The target was a Knr4/Smi1-like domain-containing protein from Crossiella.

Target sequence: MTTWNADHIRATLTAAAAKDPAGDYTLHPVLSEAAVAGFEAQHGITLPEDYRTFLLQVGNGGAGPDYGVHPLGETEPSPGGTLEIAEIGCDHYHHLVLTGPSRGRIWLDPNSGAGSAANFHDWYLTWLAAL

Starting minibinder: MSIKEKLEEMVKEFPRFEAKVEPRPSRRGSLLYEFKAYDKKRNMPRTMYVSAKRRPDGKYDKVKTLDTTPGVKLDEEDKRLMKRLAEVLEKAIQ

This is the structural model for those sequences.
């Protein structure tokens, strides 16, 4: 089970906001287990554990790489088994793979398998460390 | 000058690239420019983008760049070009 250090994340974002007052370093409130399970049931999917625990322990999106992490439900799972979780810009998006041998990876292109990160956890913390 | 023309003028600072800048349609009224080039040093085609996301209040969010060329690790000149693309667009959207 992935455990997030929410206090460390919050402290890092607070420091970043002080250095860059024009930026948006806010996290949305965490989701309840019922809300996450409801989304999963609605779409017939199981979210990768590190992303799922982020929503429960850290926040329902907000501050994150590029234009930030989407709140759960802003996008819907694709028929191909991916979920757009963030906008890069330049008409490109980060996609979390929900099914298959690449489940849990972050892809730049939801159809080609080109990856931007091995998993949500490493993707988010790499960004956080660079602030 | 148009944003396309400003970007094309800036690209002349980089003679390594034989490039064409094209505005592209984008989600939700965002500005998106495609930089299609032939990279004379690597002897290959390149594709890069610069964009500004339109916010609901009508202003633009922070400018982003992206290199989608398969198999390329950005060198220092690539990074300088992408920085200059962003700077030109940032100034244009103030």
């Amino acid at each position: 089970m992935t455990t997030w250090n929410a206090d460390h994340i919050r402290a890092t974002l607070t420091a970043a906001a002080a250095k860059d007052p024009a930026g948006d370093y806010t996290l949305h409130p965490v989701l309840s287990e019922a809300a996450v399970a409801g989304f999963e049931a609605q779409h017939g999917i199981t979210l990768p554990e590190d992303y799922r625990t982020f929503l429960l322990q850290v926040g329902n999106g907000g501050a994150g790489p590029d234009y930030g992490v989407h709140p759960l439900g802003e996008t819907e799972p694709s028929p191909g088994g991916t979920l757009e979780i963030a906008e890069i810009g330049c008409d490109h998006y980060h996609h979390l793979v929900l099914t298959g041998p690449s489940r849990g990876r972050i892809w730049l292109d939801p159809n080609s398998g080109a990856g931007s990160a091995a998993n949500f956890h490493d993707w988010y913390l790499t960004w956080l460390a660079a602030l | 000058m148009s944003i396309k023309e400003k970007l094309e003028e800036m690209v002349k600072e980089f003679p390594r690239f034989e490039a064409k800048v094209e505005p592209r349609p984008s989600r939700r009224g965002s500005l998106l420019y495609e930089f299609k080039a032939y990279d004379k040093k690597r002897n290959m085609p390149r594709t890069m983008y610069v964009s500004a996301k339109r916010r609901p209040d009508g202003k633009y969010d922070k400018v982003k760049t992206l290199d989608t060329t398969p198999g390329v690790k950005l060198d220092e000149e690539d990074k300088r070009l992408m920085k200059r693309l962003a700077e030109v667009l940032e100034k244009a959207i103030q």

All structures and binding effects here came from computation, not measurement.

The first mutant changed binder arginine 27 to methionine. Against the starting design, our initial baseline, it was predicted to bind more weakly. This loop arginine had formed a salt bridge with target Glu84 and a hydrogen bond with target Tyr93. Methionine offered neither the charge nor the donors, which may explain why no reliable binding pose emerged.

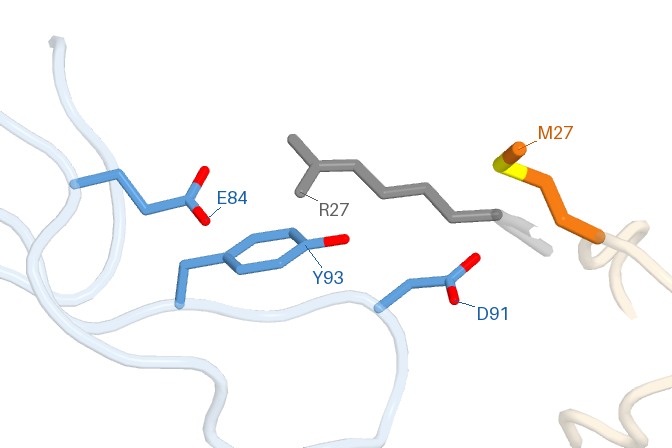
Arginine 27 to methionine near target Glu84, Asp91 and Tyr93, with the old side chain gray, the new one orange and target residues blue. Dashes in these pictures mark polar contacts in a single prediction; the text goes by what most predictions agree on, which may be fewer bonds.

Next came four swaps: alanine 52 to arginine, aspartate 61 to asparagine, lysine 64 to aspartate and leucine 66 to phenylalanine. Predicted binding was judged worse, and the pose was uncertain. Binder Lys64, on strand 4, had rested against target Asp66, so an aspartate there might have been repelled, though no swap could be blamed individually.

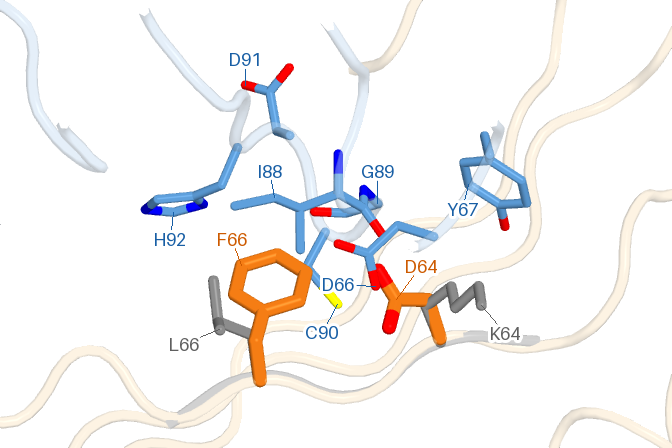
Leucine 66 to phenylalanine and lysine 64 to aspartate, overlaid on the earlier pose near target Asp66, Cys90 and His92.

Changing leucine 66 to aspartate gave about as good a predicted binder as the baseline, which was retained. The leucine had packed against target Cys90 and His92. The aspartate kept the first contact and hydrogen-bonded to the histidine, apparently a fair exchange for nonpolar packing.

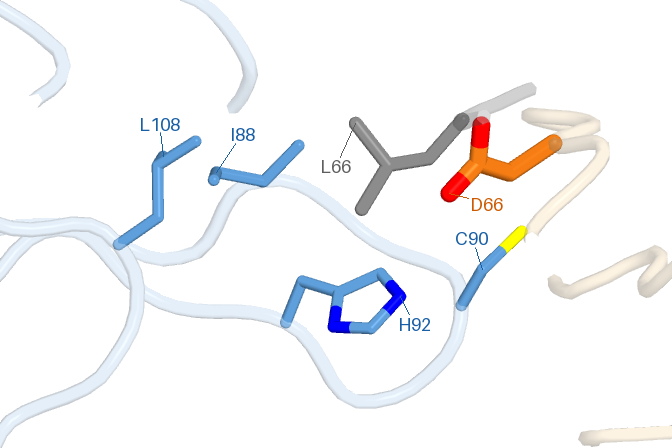
Leucine 66 to aspartate near target Ile88, Cys90 and His92.

For serine 26 to arginine, alanine 52 to methionine, lysine 53 to valine and lysine 64 to serine together, the forecast was weaker binding. The mutant could not be placed confidently. Both binder lysines had lain against target Tyr67, and Lys53 had paired with target Glu87, contacts that short, neutral replacements would struggle to keep.

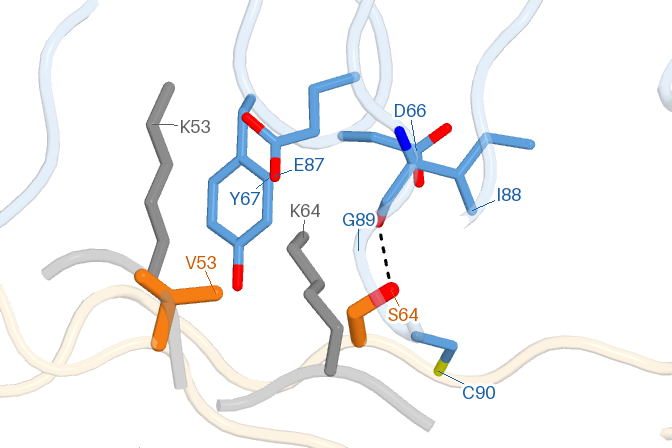
Lysine 64 to serine and lysine 53 to valine near target Asp66, Tyr67 and Glu87.

Another mutant combined methionine 1 to proline, arginine 27 to lysine, phenylalanine 35 to isoleucine and threonine 68 to valine. It was predicted to bind far more tightly and became the baseline. Lys27 only grazed target Asp91, but binder Arg28 took over the bonds to target Glu84 and Tyr93, while binder Ser26 gained a hydrogen bond to Asp91. Val68 packed against target His92 as threonine had, and positions 1 and 35 made no lasting target contact. The reorganized loop may have helped, but the credit belonged to the set.

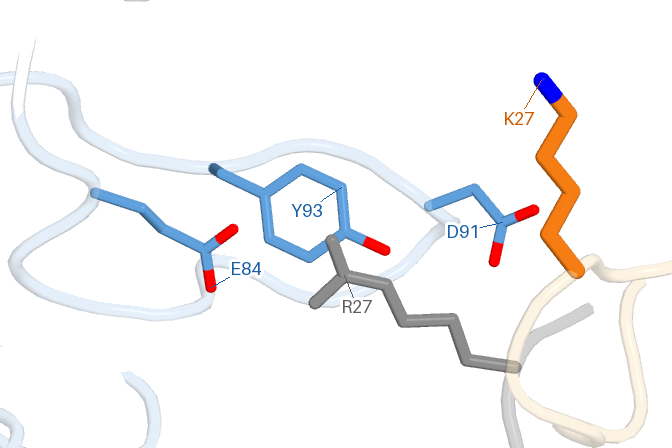
Arginine 27 to lysine near target Glu84, Asp91 and Tyr93.

Threonine 65 to valine, on strand 4, was compared with this new baseline. Its computed binding was better, and it was kept. Either residue only brushed target Cys90, so direct contact did not explain the gain, although valine generally suits strands. The pose shifted: binder Lys27 now paired with target Glu84, and binder Arg28 moved to target Glu74 and His70. Binder Lys53 lost its salt bridge to target Glu87.

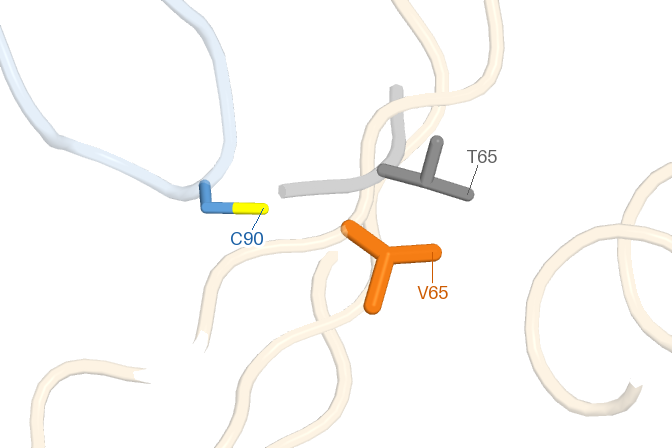
Threonine 65 to valine near target Cys90.

With lysine 53 to phenylalanine, on strand 3, the design was a far worse predicted binder than the baseline. The ring lay against target Asp66 and Tyr67, but the position's backbone hydrogen bond to Tyr67 disappeared. Binder Lys27 also let go of target Glu84, Asp91 and Tyr93. Aromatic packing seemed a poor substitute for these interactions.

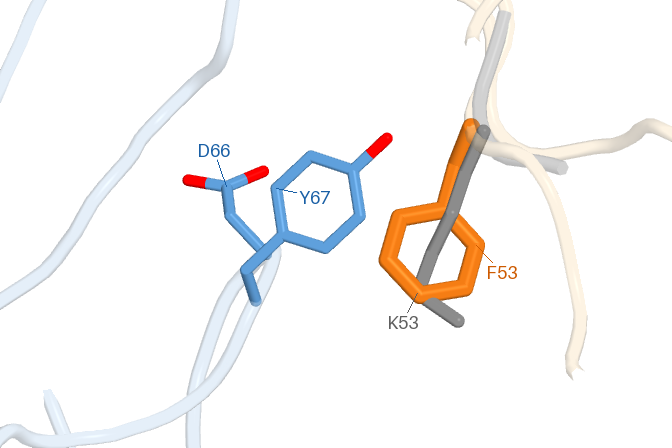
Lysine 53 to phenylalanine near target Asp66 and Tyr67, with the old binder overlaid on the new pose.

Swapping lysine 62 to tyrosine, on strand 4, was predicted to weaken binding greatly. The lysine had hydrogen-bonded to the backbone of target Asp66 and leaned on target Tyr67. Tyrosine kept its own backbone bond to Tyr67 but reached toward target Asp20. The binder shifted, and its Arg28 replaced Lys27 at target Glu84, suggesting that Lys62 had helped set the pose.

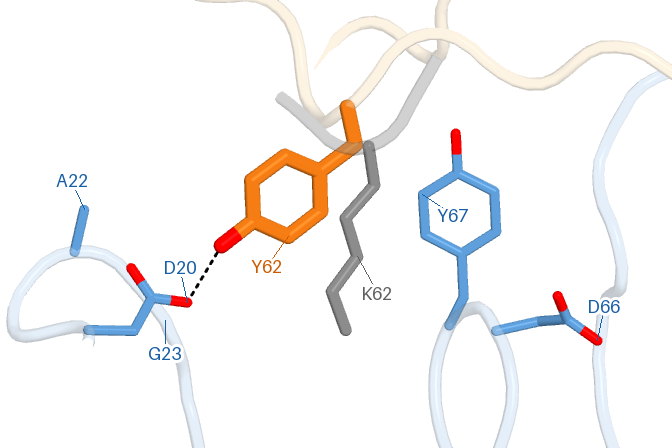
Lysine 62 to tyrosine near target Asp20, Asp66 and Tyr67.

Then came lysine 27 to glutamine, leucine 32 to phenylalanine, alanine 52 to phenylalanine and lysine 53 to glutamine. Versus the baseline, modelled binding was far weaker, with no trustworthy pose. Glutamine could not preserve the salt bridge from binder position 27 to target Glu84, and the two rings may have added crowding, but these effects were not separated.

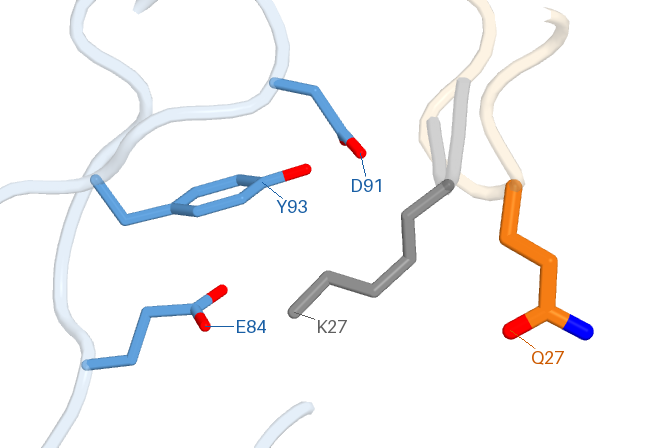
Lysine 27 to glutamine, overlaid on the earlier pose near target Glu84, Asp91 and Tyr93.

Alanine 52 to leucine was assessed alone, and its predicted binding was far worse. The alanine, on strand 3, had scarcely reached target Tyr67, and leucine held no target contact. Yet the pose moved, separating binder Lys27 from target Glu84 and Tyr93. The extra bulk probably acted indirectly.

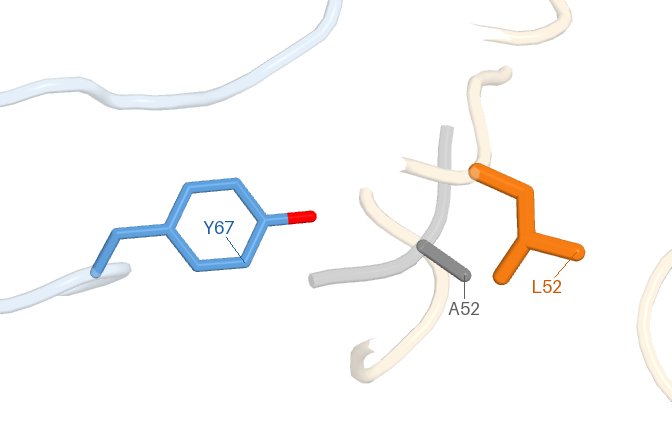
Alanine 52 to leucine near target Tyr67.

Combining leucine 32 to alanine, serine 51 to glutamine, lysine 53 to tyrosine and lysine 64 to leucine made a far poorer predicted binder. No convincing complex emerged. In the baseline, binder Ser51 had hydrogen-bonded to target Tyr67 and Cys90, and binder Lys64 had formed a salt bridge with target Asp66, so several polar anchors were altered at once.

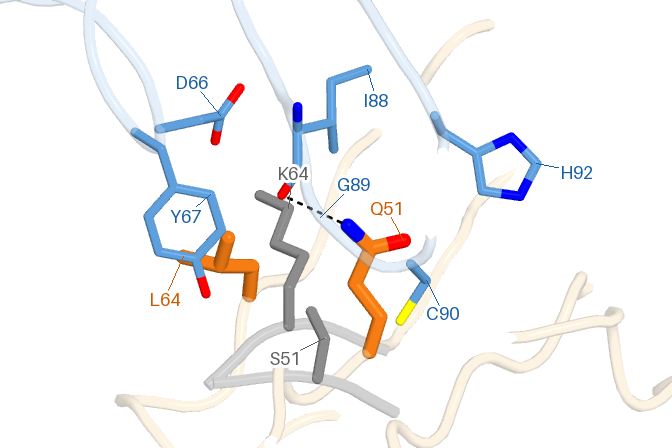
Lysine 64 to leucine and serine 51 to glutamine near target Asp66, Tyr67 and Cys90.

For leucine 32 to histidine, on strand 2, the prediction was much weaker binding. Both side chains packed against target Cys90 and Asp91, so local contacts explained little. Elsewhere, binder Lys27, Arg28 and Lys64 lost contacts with target Glu84, His70 and Gly89, respectively. Perhaps the flat, polar ring seated the binder less well.

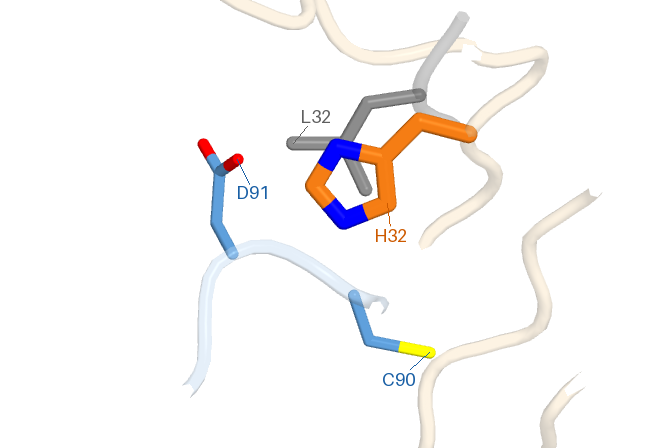
Leucine 32 to histidine near target Cys90 and Asp91.

The next mutant carried arginine 28 to serine, valine 50 to tyrosine, alanine 52 to glutamate and lysine 62 to tryptophan. It was computed to bind far more weakly, and its placement was unresolved. Binder Arg28 had formed salt bridges with target Glu74 and Glu87. Removing two positive charges and adding a negative one plausibly suited this acidic surface badly.

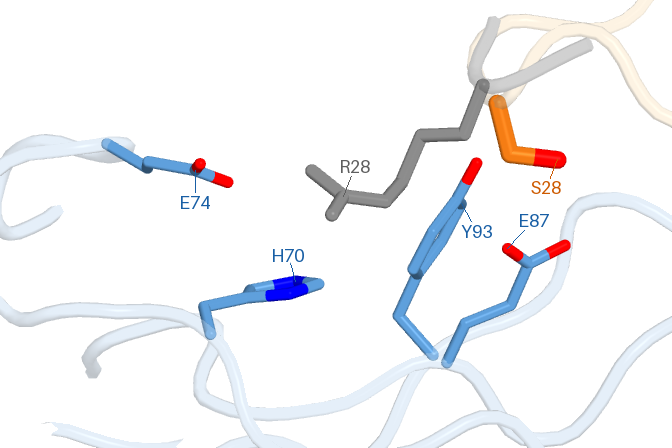
Arginine 28 to serine, overlaid on the earlier pose near target His70, Glu74, Glu87 and Tyr93.

Serine 26 to histidine was weighed against the baseline, and its modelled binding was judged far worse. Both loop residues merely skimmed target Asp91, but the pose changed and neighbouring Lys27 lost target Glu84, Asp91 and Tyr93. New salt bridges from binder Lys53 and Lys62 to target Glu87 and Asp20 apparently did not compensate.

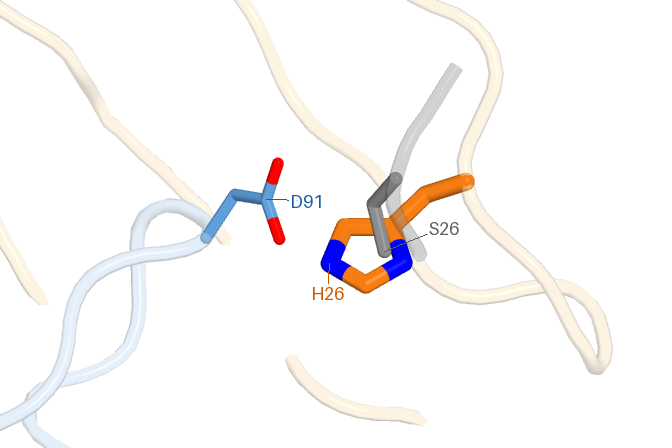
Serine 26 to histidine near target Asp91, with the old binder overlaid on the new pose.

Aspartate 61 to serine, on strand 4, gave a better predicted binder, which became the baseline. The aspartate had only grazed target Tyr67, and serine made no steady contact. However, binder Lys53 gained a hydrogen bond to the backbone of Tyr67, and binder Lys64 settled against target Asp66, although binder Leu32 left target Asp91. Removing a negative charge near an acidic patch may have freed the lysines to engage it.

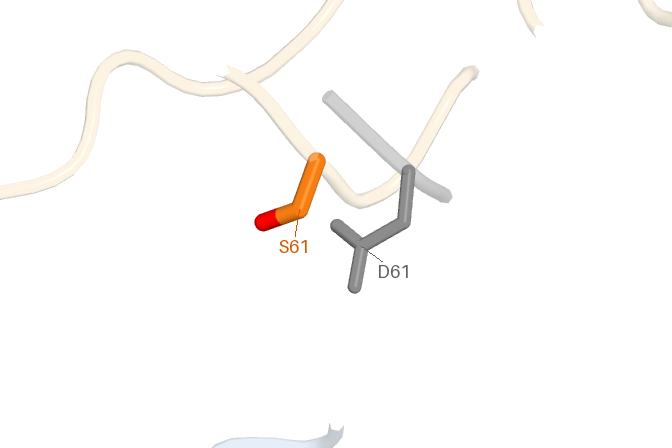
Aspartate 61 to serine, with no target residue near enough to draw.

Together, proline 25 to glutamate, leucine 32 to tyrosine, serine 51 to threonine and lysine 64 to arginine were predicted to weaken binding sharply. No dependable pose was found, leaving the cause open. Even the two conservative swaps enlarged well-connected binder residues: Ser51 at target Tyr67 and Cys90, and Lys64 at target Asp66, Tyr67 and Gly89.

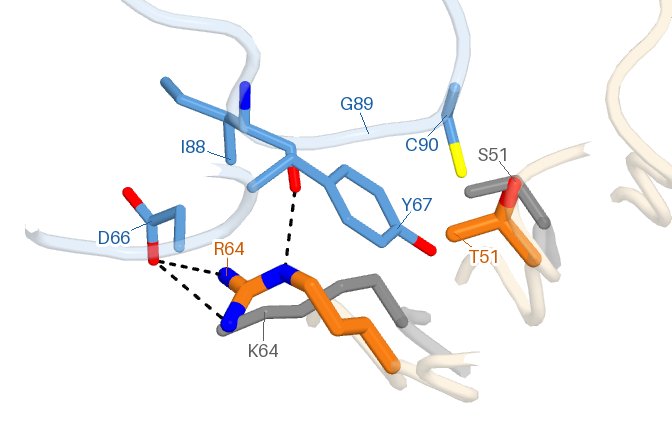
Lysine 64 to arginine and serine 51 to threonine near target Asp66, Tyr67, Gly89 and Cys90.

With serine 51 to tryptophan, on strand 3, predicted binding was far weaker than the baseline's. The serine's hydrogen bonds to target Tyr67 and Cys90 gave way to one with the backbone of target Ile88, and the large ring spread over Ile88, Gly89 and Cys90. The binder shifted, gaining some polar contacts but losing its Lys27 anchor. This site seemed to need a small residue.

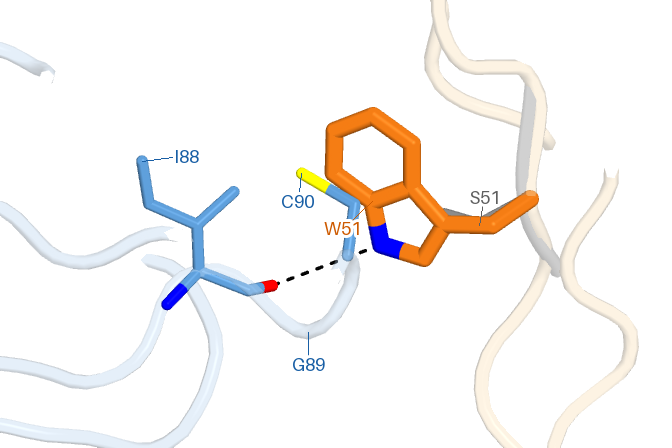
Serine 51 to tryptophan near target Ile88, Gly89 and Cys90, with the old binder overlaid on the new pose.

The best design therefore carried methionine 1 to proline, arginine 27 to lysine, phenylalanine 35 to isoleucine, aspartate 61 to serine, threonine 65 to valine and threonine 68 to valine. It was predicted to bind far better than the start, with a confidently modelled interface.

Final sequence: PSIKEKLEEMVKEFPRFEAKVEPRPSKRGSLLYEIKAYDKKRNMPRTMYVSAKRRPDGKYSKVKVLDVTPGVKLDEEDKRLMKRLAEVLEKAIQ

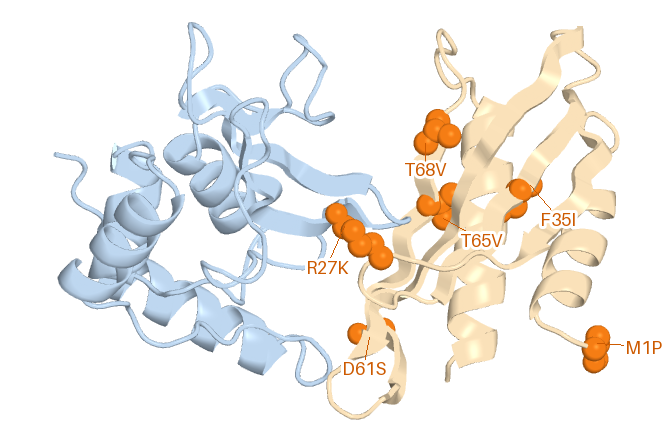
The final complex, with the target pale blue, the binder pale orange and side chains that differ from the start as orange spheres.

Overall, the predictions favored a positively charged binder loop, with Lys27 at target Glu84 and Tyr93, and Arg28 at target Glu74 and His70. On the binder's strands, they favored lysines at 53, 62 and 64 around target Asp66 and Tyr67, and a small, hydrogen-bonding serine at 51. Binder Leu32, Tyr49, Leu66 and Val68 covered the patch formed by target Cys90 and His92, although binder position 66 also tolerated aspartate. At the margins, neutral Ser61 and nonpolar Val65 were preferred.

The predictions argued against removing the loop's positive charge, adding bulk at binder positions 26, 51 or 52, and placing aromatic rings at 32, 53 or 62. Each single swap at those six positions broke the salt bridge between binder Lys27 and target Glu84, so a new local contact was worth weighing against what it disturbed across the interface.